# Shaping a nanobody against flagellar protein FliT

Target sequence, FliT: MKKYRVNESEHFNLMSMHDHLKCMEINARENNDWEALEKVEERLVEVDNLLESAYCIGALVTWEQLKRIREIRDERNTIRYNIAIQNGANNREAGYSIM

Starting nanobody sequence: QLQLVESGGGLVQAGGSLRLSCTASGSTVYEGWFRQGPGKEREFVASIIVSSGKTYYADSVKGRFTISRDNAKNTLYLQMNSLKSEDTAVYYCAAIDARDVDTFSYHWGKGTRVTVSS

Structure prediction before any mutation:
Amino acid sequence: MKKYRVNESEHFNLMSMHDHLKCMEINARENNDWEALEKVEERLVEVDNLLESAYCIGALVTWEQLKRIREIRDERNTIRYNIAIQNGANNREAGYSIM
Amino acid sequence: QLQLVESGGGLVQAGGSLRLSCTASGSTVYEGWFRQGPGKEREFVASIIVSSGKTYYADSVKGRFTISRDNAKNTLYLQMNSLKSEDTAVYYCAAIDARDVDTFSYHWGKGTRVTVSS
Repeated sequence: MKKYRVNESEHFNLMSMHDHLKCMEINARENNDWEALEKVEERLVEVDNLLESAYCIGALVTWEQLKRIREIRDERNTIRYNIAIQNGANNREAGYSIM
Repeated sequence: QLQLVESGGGLVQAGGSLRLSCTASGSTVYEGWFRQGPGKEREFVASIIVSSGKTYYADSVKGRFTISRDNAKNTLYLQMNSLKSEDTAVYYCAAIDARDVDTFSYHWGKGTRVTVSS
């Protein structure tokens, strides 16, 4: 089966999603949000499984794994974008933003 | 910007041991060691996920090298035992910055030279 090398952006974003999910796990536990916790833990299992193969830059993965890693990268970028928009909206509500 | 400073490289006889250190100036989520031998591409050696402590090793170093962290000192270690001439390389510390400020927060140290003599 043909294997593909994970590039820097793909690995970085997989780890970034992992860290984001860990933060969500902590928040769900602190708020006793057991439904959110279950969903986050399911996502962590998926990401952890991918990391067993995609553990570093240049790691070899299958095409199916690479497709999913790229989907996670795109999802993580969307999360960053939505957070940035939310921060911009908060700035407008509190006053003028310079920059 | 996250800064990574390696130390501990040097000259050692085959069969010997060295411990490399890498101190980070800020919080990280993933840390690792890569190496580049003469005329070769940079290759993965070992890594650790900071939150879980899960570690990964290249096949060529399994059983001989151990990656670990001192969380209080924010310092990554690579214990290298049973060194071979093929381990001769510049060893680079690498990390992913916990501050997710852009799509590329992957950082590299300057490297520390390890020479294994026969």

The site is largely helical. FliT presents a hydrophobic patch at Phe12 and Met15, beside His11, and a loop carrying Tyr55, Cys56 and Ile57. Its acidic residues here include Glu8, Asp19 and Glu52.

Residues are numbered sequentially along each chain, not by an antibody scheme. All structures and binding effects described here are computed predictions, not experimental measurements.

## Mutant 1

Q: Binder Ile96 rests against FliT's Phe12 and Met15. What happens on changing isoleucine 96 to alanine?

A: Predicted affinity is far lower than for the starting design, and no reliable pose emerges. Alanine probably leaves a gap over the hydrophobic patch.

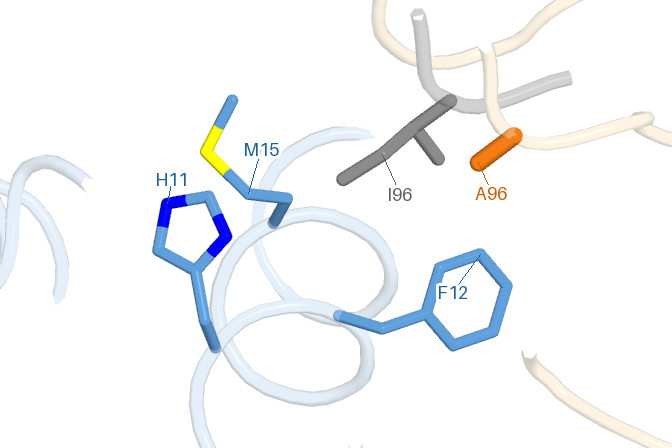
Isoleucine 96 to alanine, with the old side chain gray, the new one orange, and FliT's His11, Phe12 and Met15 blue. The close-ups each come from a single predicted structure, whose polar contacts are dashed; some don't hold up in repeat predictions, and the text doesn't count them.

## Mutant 2

Q: Binder Tyr56 lies against FliT's Glu52 and Tyr55. What is the effect of tyrosine 56 to lysine?

A: The substitution is predicted to strengthen binding and is carried forward in the best design so far. Lysine keeps both contacts, adding a salt bridge to Glu52 and a hydrogen bond to its backbone. Its long carbon chain likely stands in for the ring while its charge complements the acid.

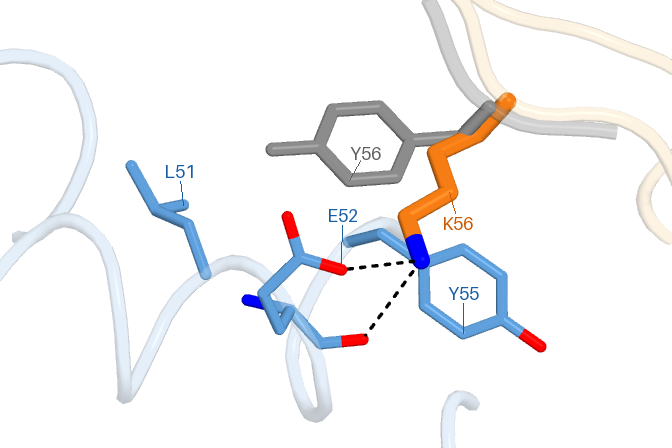
Tyrosine 56 to lysine, with FliT's Leu51, Glu52 and Tyr55.

## Mutant 3

Q: Binder Val29 touches FliT's Met15 and Asp19. How does valine 29 to arginine fare?

A: It brings a large predicted loss against the best design so far, with no dependable pose. Arginine could in principle pair with Asp19, but may be too bulky here.

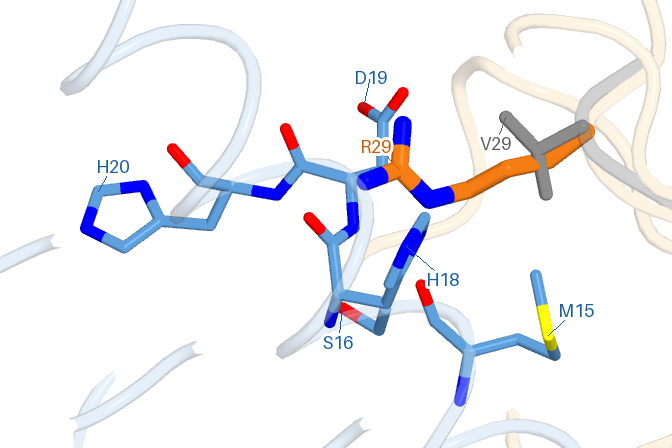
Valine 29 to arginine, overlaid on the earlier pose, with FliT's Met15, His18 and Asp19.

## Mutant 4

Q: Binder Tyr30 contacts FliT's His11 and Met15 and hydrogen-bonds to the target backbone at Tyr55. What follows from tyrosine 30 to isoleucine?

A: This is expected to reduce affinity sharply, and the binder cannot be placed with confidence. Isoleucine is hydrophobic, but the missing ring and hydrogen-bond donor probably matter.

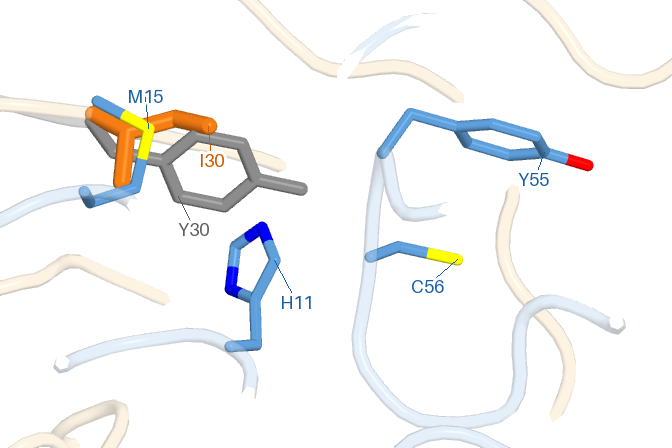
Tyrosine 30 to isoleucine, overlaid on the earlier pose, with FliT's His11, Met15, Tyr55 and Cys56.

## Mutant 5

Q: Binder Val29 sits against FliT's Met15 and Asp19. What does valine 29 to serine do?

A: Predicted affinity is lower. Serine forms a hydrogen bond with Asp19 but gives up the Met15 contact, suggesting that compact nonpolar packing is worth more here than the polar bond.

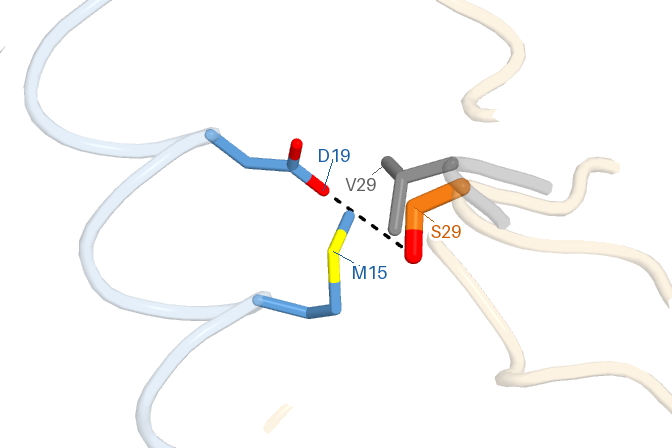
Valine 29 to serine, with FliT's Met15 and Asp19.

## Mutant 6

Q: Binder Asp102 only grazes FliT's Arg80. What comes of aspartate 102 to tyrosine?

A: Predicted affinity is essentially unchanged, and aspartate stays. Tyrosine finds no consistent partner on FliT, so this position seems to contribute little with either side chain.

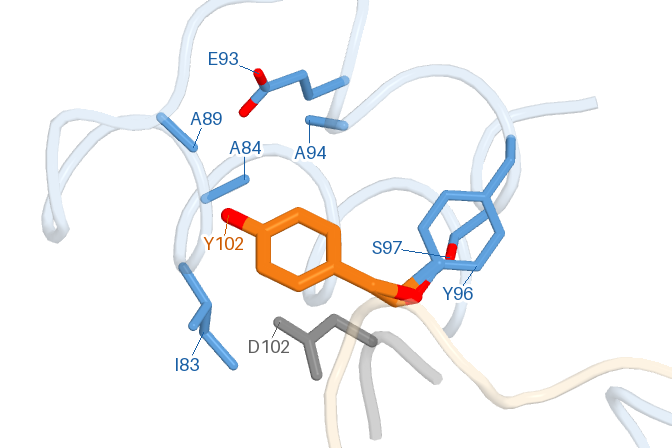
Aspartate 102 to tyrosine, with FliT residues including Ile83, Glu93 and Tyr96.

## Mutant 7

Q: Binder Tyr30 links FliT's His11 and Met15 with the target's Tyr55 backbone. How does tyrosine 30 to histidine compare?

A: It is predicted to weaken binding greatly, leaving no trustworthy pose. Histidine is aromatic and can donate a hydrogen bond, but may be too short to span helix and loop.

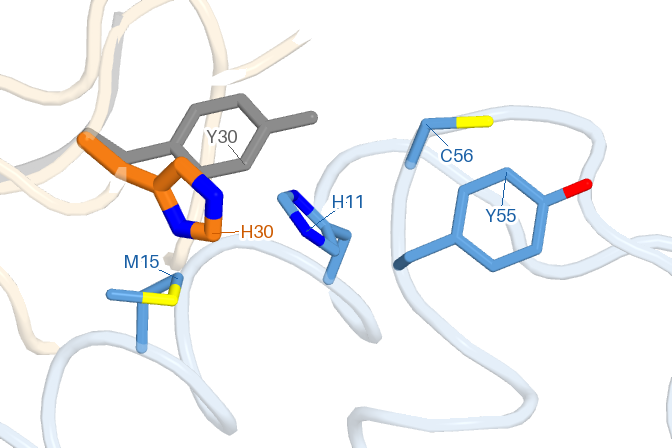
Tyrosine 30 to histidine, overlaid on the earlier pose, with FliT's His11, Met15, Tyr55 and Cys56.

## Mutant 8

Q: Binder Ile96 covers FliT's Phe12 and Met15. What about isoleucine 96 to asparagine?

A: A large predicted loss results, and the binder's placement is uncertain. Asparagine is near isoleucine in size but polar. Together with the alanine mutant, this suggests a need for both bulk and hydrophobicity.

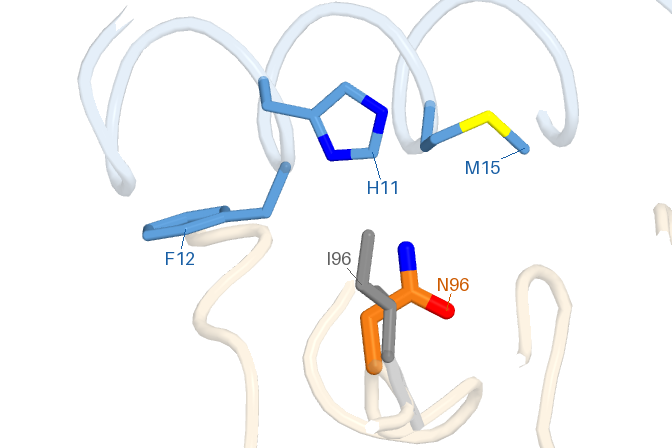
Isoleucine 96 to asparagine, overlaid on the earlier pose, with FliT's His11, Phe12 and Met15.

## Mutant 9

Q: Binder Tyr106 nestles against FliT's Glu8, His11 and Ile57, hydrogen-bonding to His11. What does tyrosine 106 to valine bring?

A: Predicted affinity is much lower, with no convincing pose. Valine has no hydroxyl and probably cannot reach across these target residues.

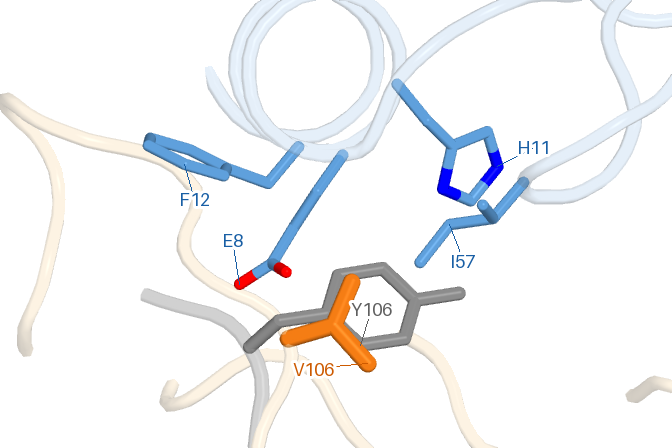
Tyrosine 106 to valine, overlaid on the earlier pose, with FliT's Glu8, His11, Phe12 and Ile57.

## Mutant 10

Q: Binder Tyr106 makes both a packing contact and a hydrogen bond with FliT's His11. How does tyrosine 106 to asparagine fare?

A: It is expected to reduce affinity greatly. The binder adopts a different pose, where Asn106 hydrogen-bonds to the backbone of FliT's Asn82. A small polar group apparently cannot hold the original arrangement.

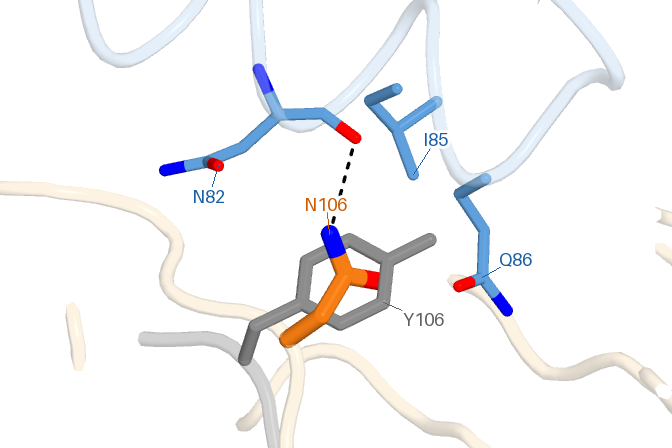
Tyrosine 106 to asparagine, with the earlier binder overlaid on the new pose beside FliT's Asn82, Ile85 and Gln86.

## Mutant 11

Q: Binder Tyr106 meets FliT's Glu8, His11 and Ile57. What is the effect of tyrosine 106 to leucine?

A: The predicted loss is large, and no pose is well supported. Leucine is longer than valine, yet aliphatic bulk seems a poor replacement for a flat ring with a polar tip.

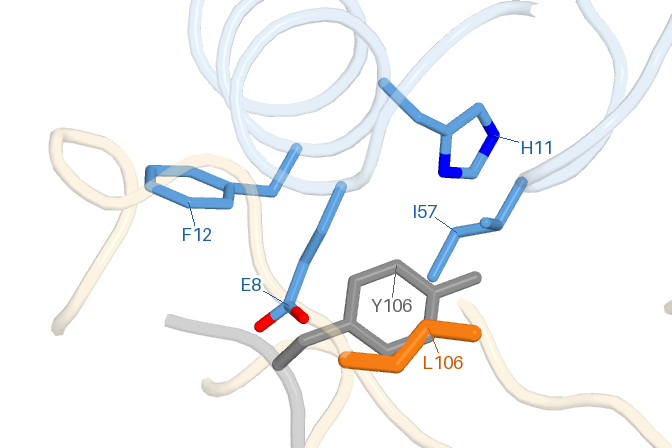
Tyrosine 106 to leucine, overlaid on the earlier pose, with FliT's Glu8, His11, Phe12 and Ile57.

## Mutant 12

Q: Binder Ser47 makes only glancing contact with FliT's Tyr55. What follows from serine 47 to glycine?

A: Predicted affinity is far lower. Glycine has no persistent target contact, while the backbone of binder Tyr106 gains a hydrogen bond to FliT's Glu8. These contacts do not explain the loss, though added backbone flexibility might.

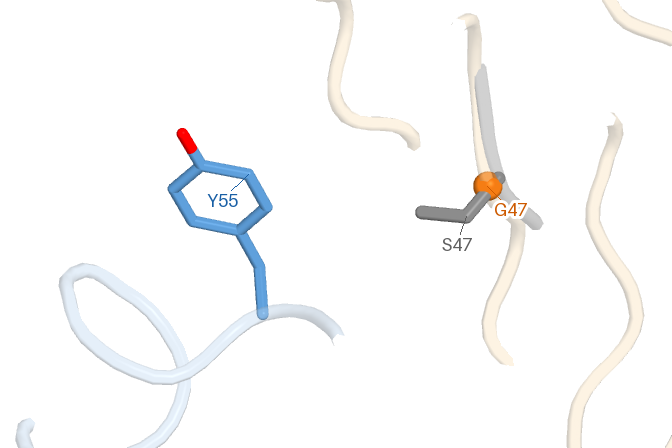
Serine 47 to glycine, with FliT's Tyr55.

## Mutant 13

Q: Binder Tyr106 lies along FliT's Glu8, His11 and Ile57. What happens with tyrosine 106 to arginine?

A: The substitution is predicted to weaken binding, though less severely than the earlier replacements here. In a different pose, Arg106 rests on FliT's Ile85 and Gln86 instead of pairing with Glu8. The milder loss may therefore reflect that other arrangement.

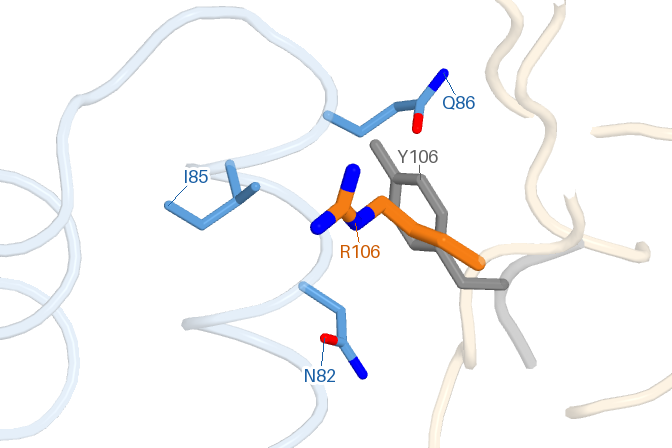
Tyrosine 106 to arginine, with the earlier binder overlaid on the new pose beside FliT's Asn82, Ile85 and Gln86.

## Mutant 14

Q: Binder Tyr30 engages FliT's His11, Met15 and Tyr55 backbone. What does tyrosine 30 to alanine do?

A: It gives a large predicted loss, without a credible pose. A lone methyl group presumably sacrifices most of the packing along with the hydrogen bond.

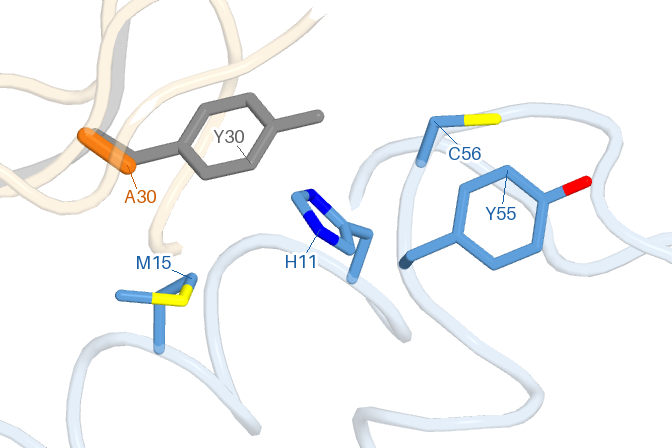
Tyrosine 30 to alanine, overlaid on the earlier pose, with FliT's His11, Met15, Tyr55 and Cys56.

## Mutant 15

Q: Binder Ile49 leans on FliT's Met15. How does isoleucine 49 to phenylalanine compare?

A: It is expected to reduce affinity steeply, and the pose is unresolved. Both residues are hydrophobic, so the likely difficulty is fitting a broad, rigid ring beside Met15.

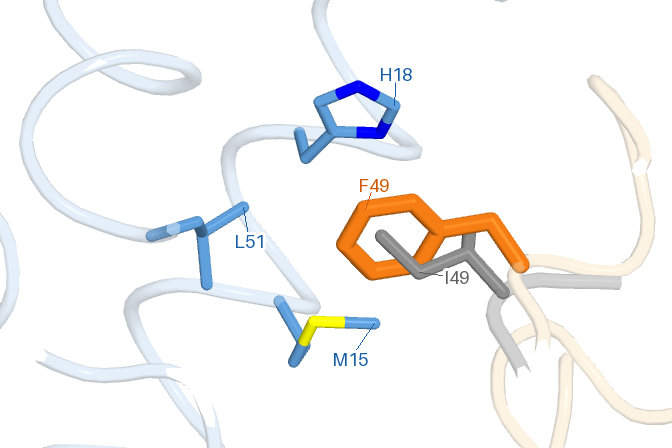
Isoleucine 49 to phenylalanine, with FliT's Met15, His18 and Leu51.

## Mutant 16

Q: Binder Tyr30 rests on FliT's His11 and Met15 and bonds to the target's Tyr55 backbone. What comes of tyrosine 30 to tryptophan?

A: Predicted affinity is higher than for the best design so far, and the substitution is kept. Tryptophan preserves the packing and hydrogen bond and also reaches FliT's Cys56. Binder Phe34, Ile96 and Phe104 pick up contacts with FliT's Ile57, His11 and Ser9, respectively, the last also present in the starting design. The larger ring probably fills the space between helix and loop, with its NH serving as donor.

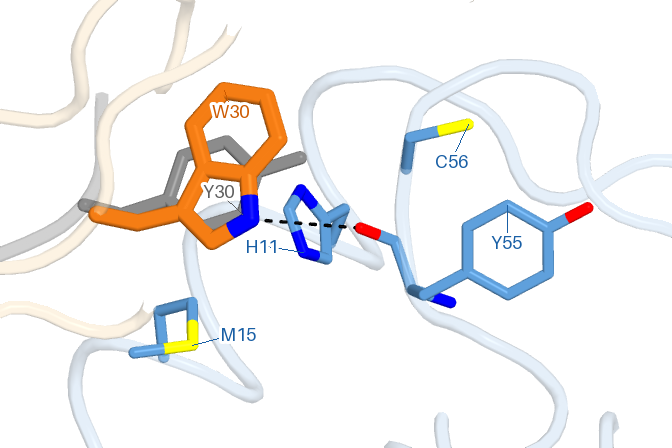
Tyrosine 30 to tryptophan, with FliT's His11, Met15, Tyr55 and Cys56.

## The resulting design

The best design overall combines tyrosine 56 to lysine with tyrosine 30 to tryptophan. It shows a large predicted gain over the start, with a confidently modelled interface.

Final sequence: QLQLVESGGGLVQAGGSLRLSCTASGSTVWEGWFRQGPGKEREFVASIIVSSGKTKYADSVKGRFTISRDNAKNTLYLQMNSLKSEDTAVYYCAAIDARDVDTFSYHWGKGTRVTVSS

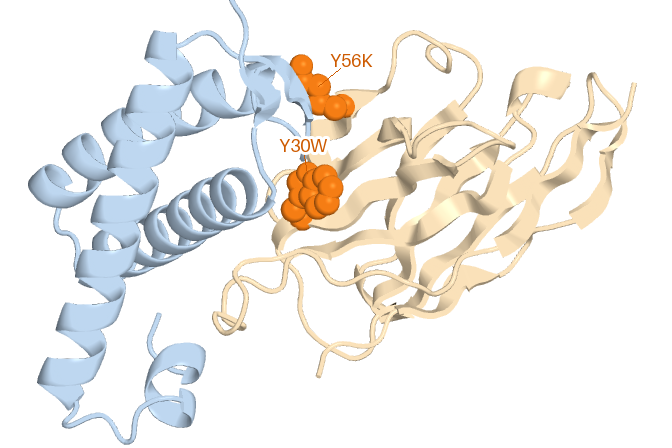
The whole final complex, with FliT pale blue, the binder pale orange, and the substituted Trp30 and Lys56 side chains as orange spheres.

## What FliT wants from a binder

The predictions favor large aromatic side chains with hydrogen-bonding groups bridging FliT's His11 helix and its Tyr55 to Ile57 loop. Tryptophan is preferred at binder position 30, ahead of tyrosine, and tyrosine outperforms every replacement tried at 106.

Around FliT's Met15, they favor branched hydrophobic residues: binder Val29, Ile49 and Ile96, the last also covering the target's Phe12. Near FliT's Glu52 they favor positive charge, with binder Lys56 joining Lys54 in forming salt bridges.

On the binder, the predictions argue against smaller or nonaromatic residues at 30 and 106, small or polar ones at 96, arginine or serine at 29, and phenylalanine at 49. They also favor keeping Ser47 over glycine, so slight target contact does not guarantee that a position is free to change.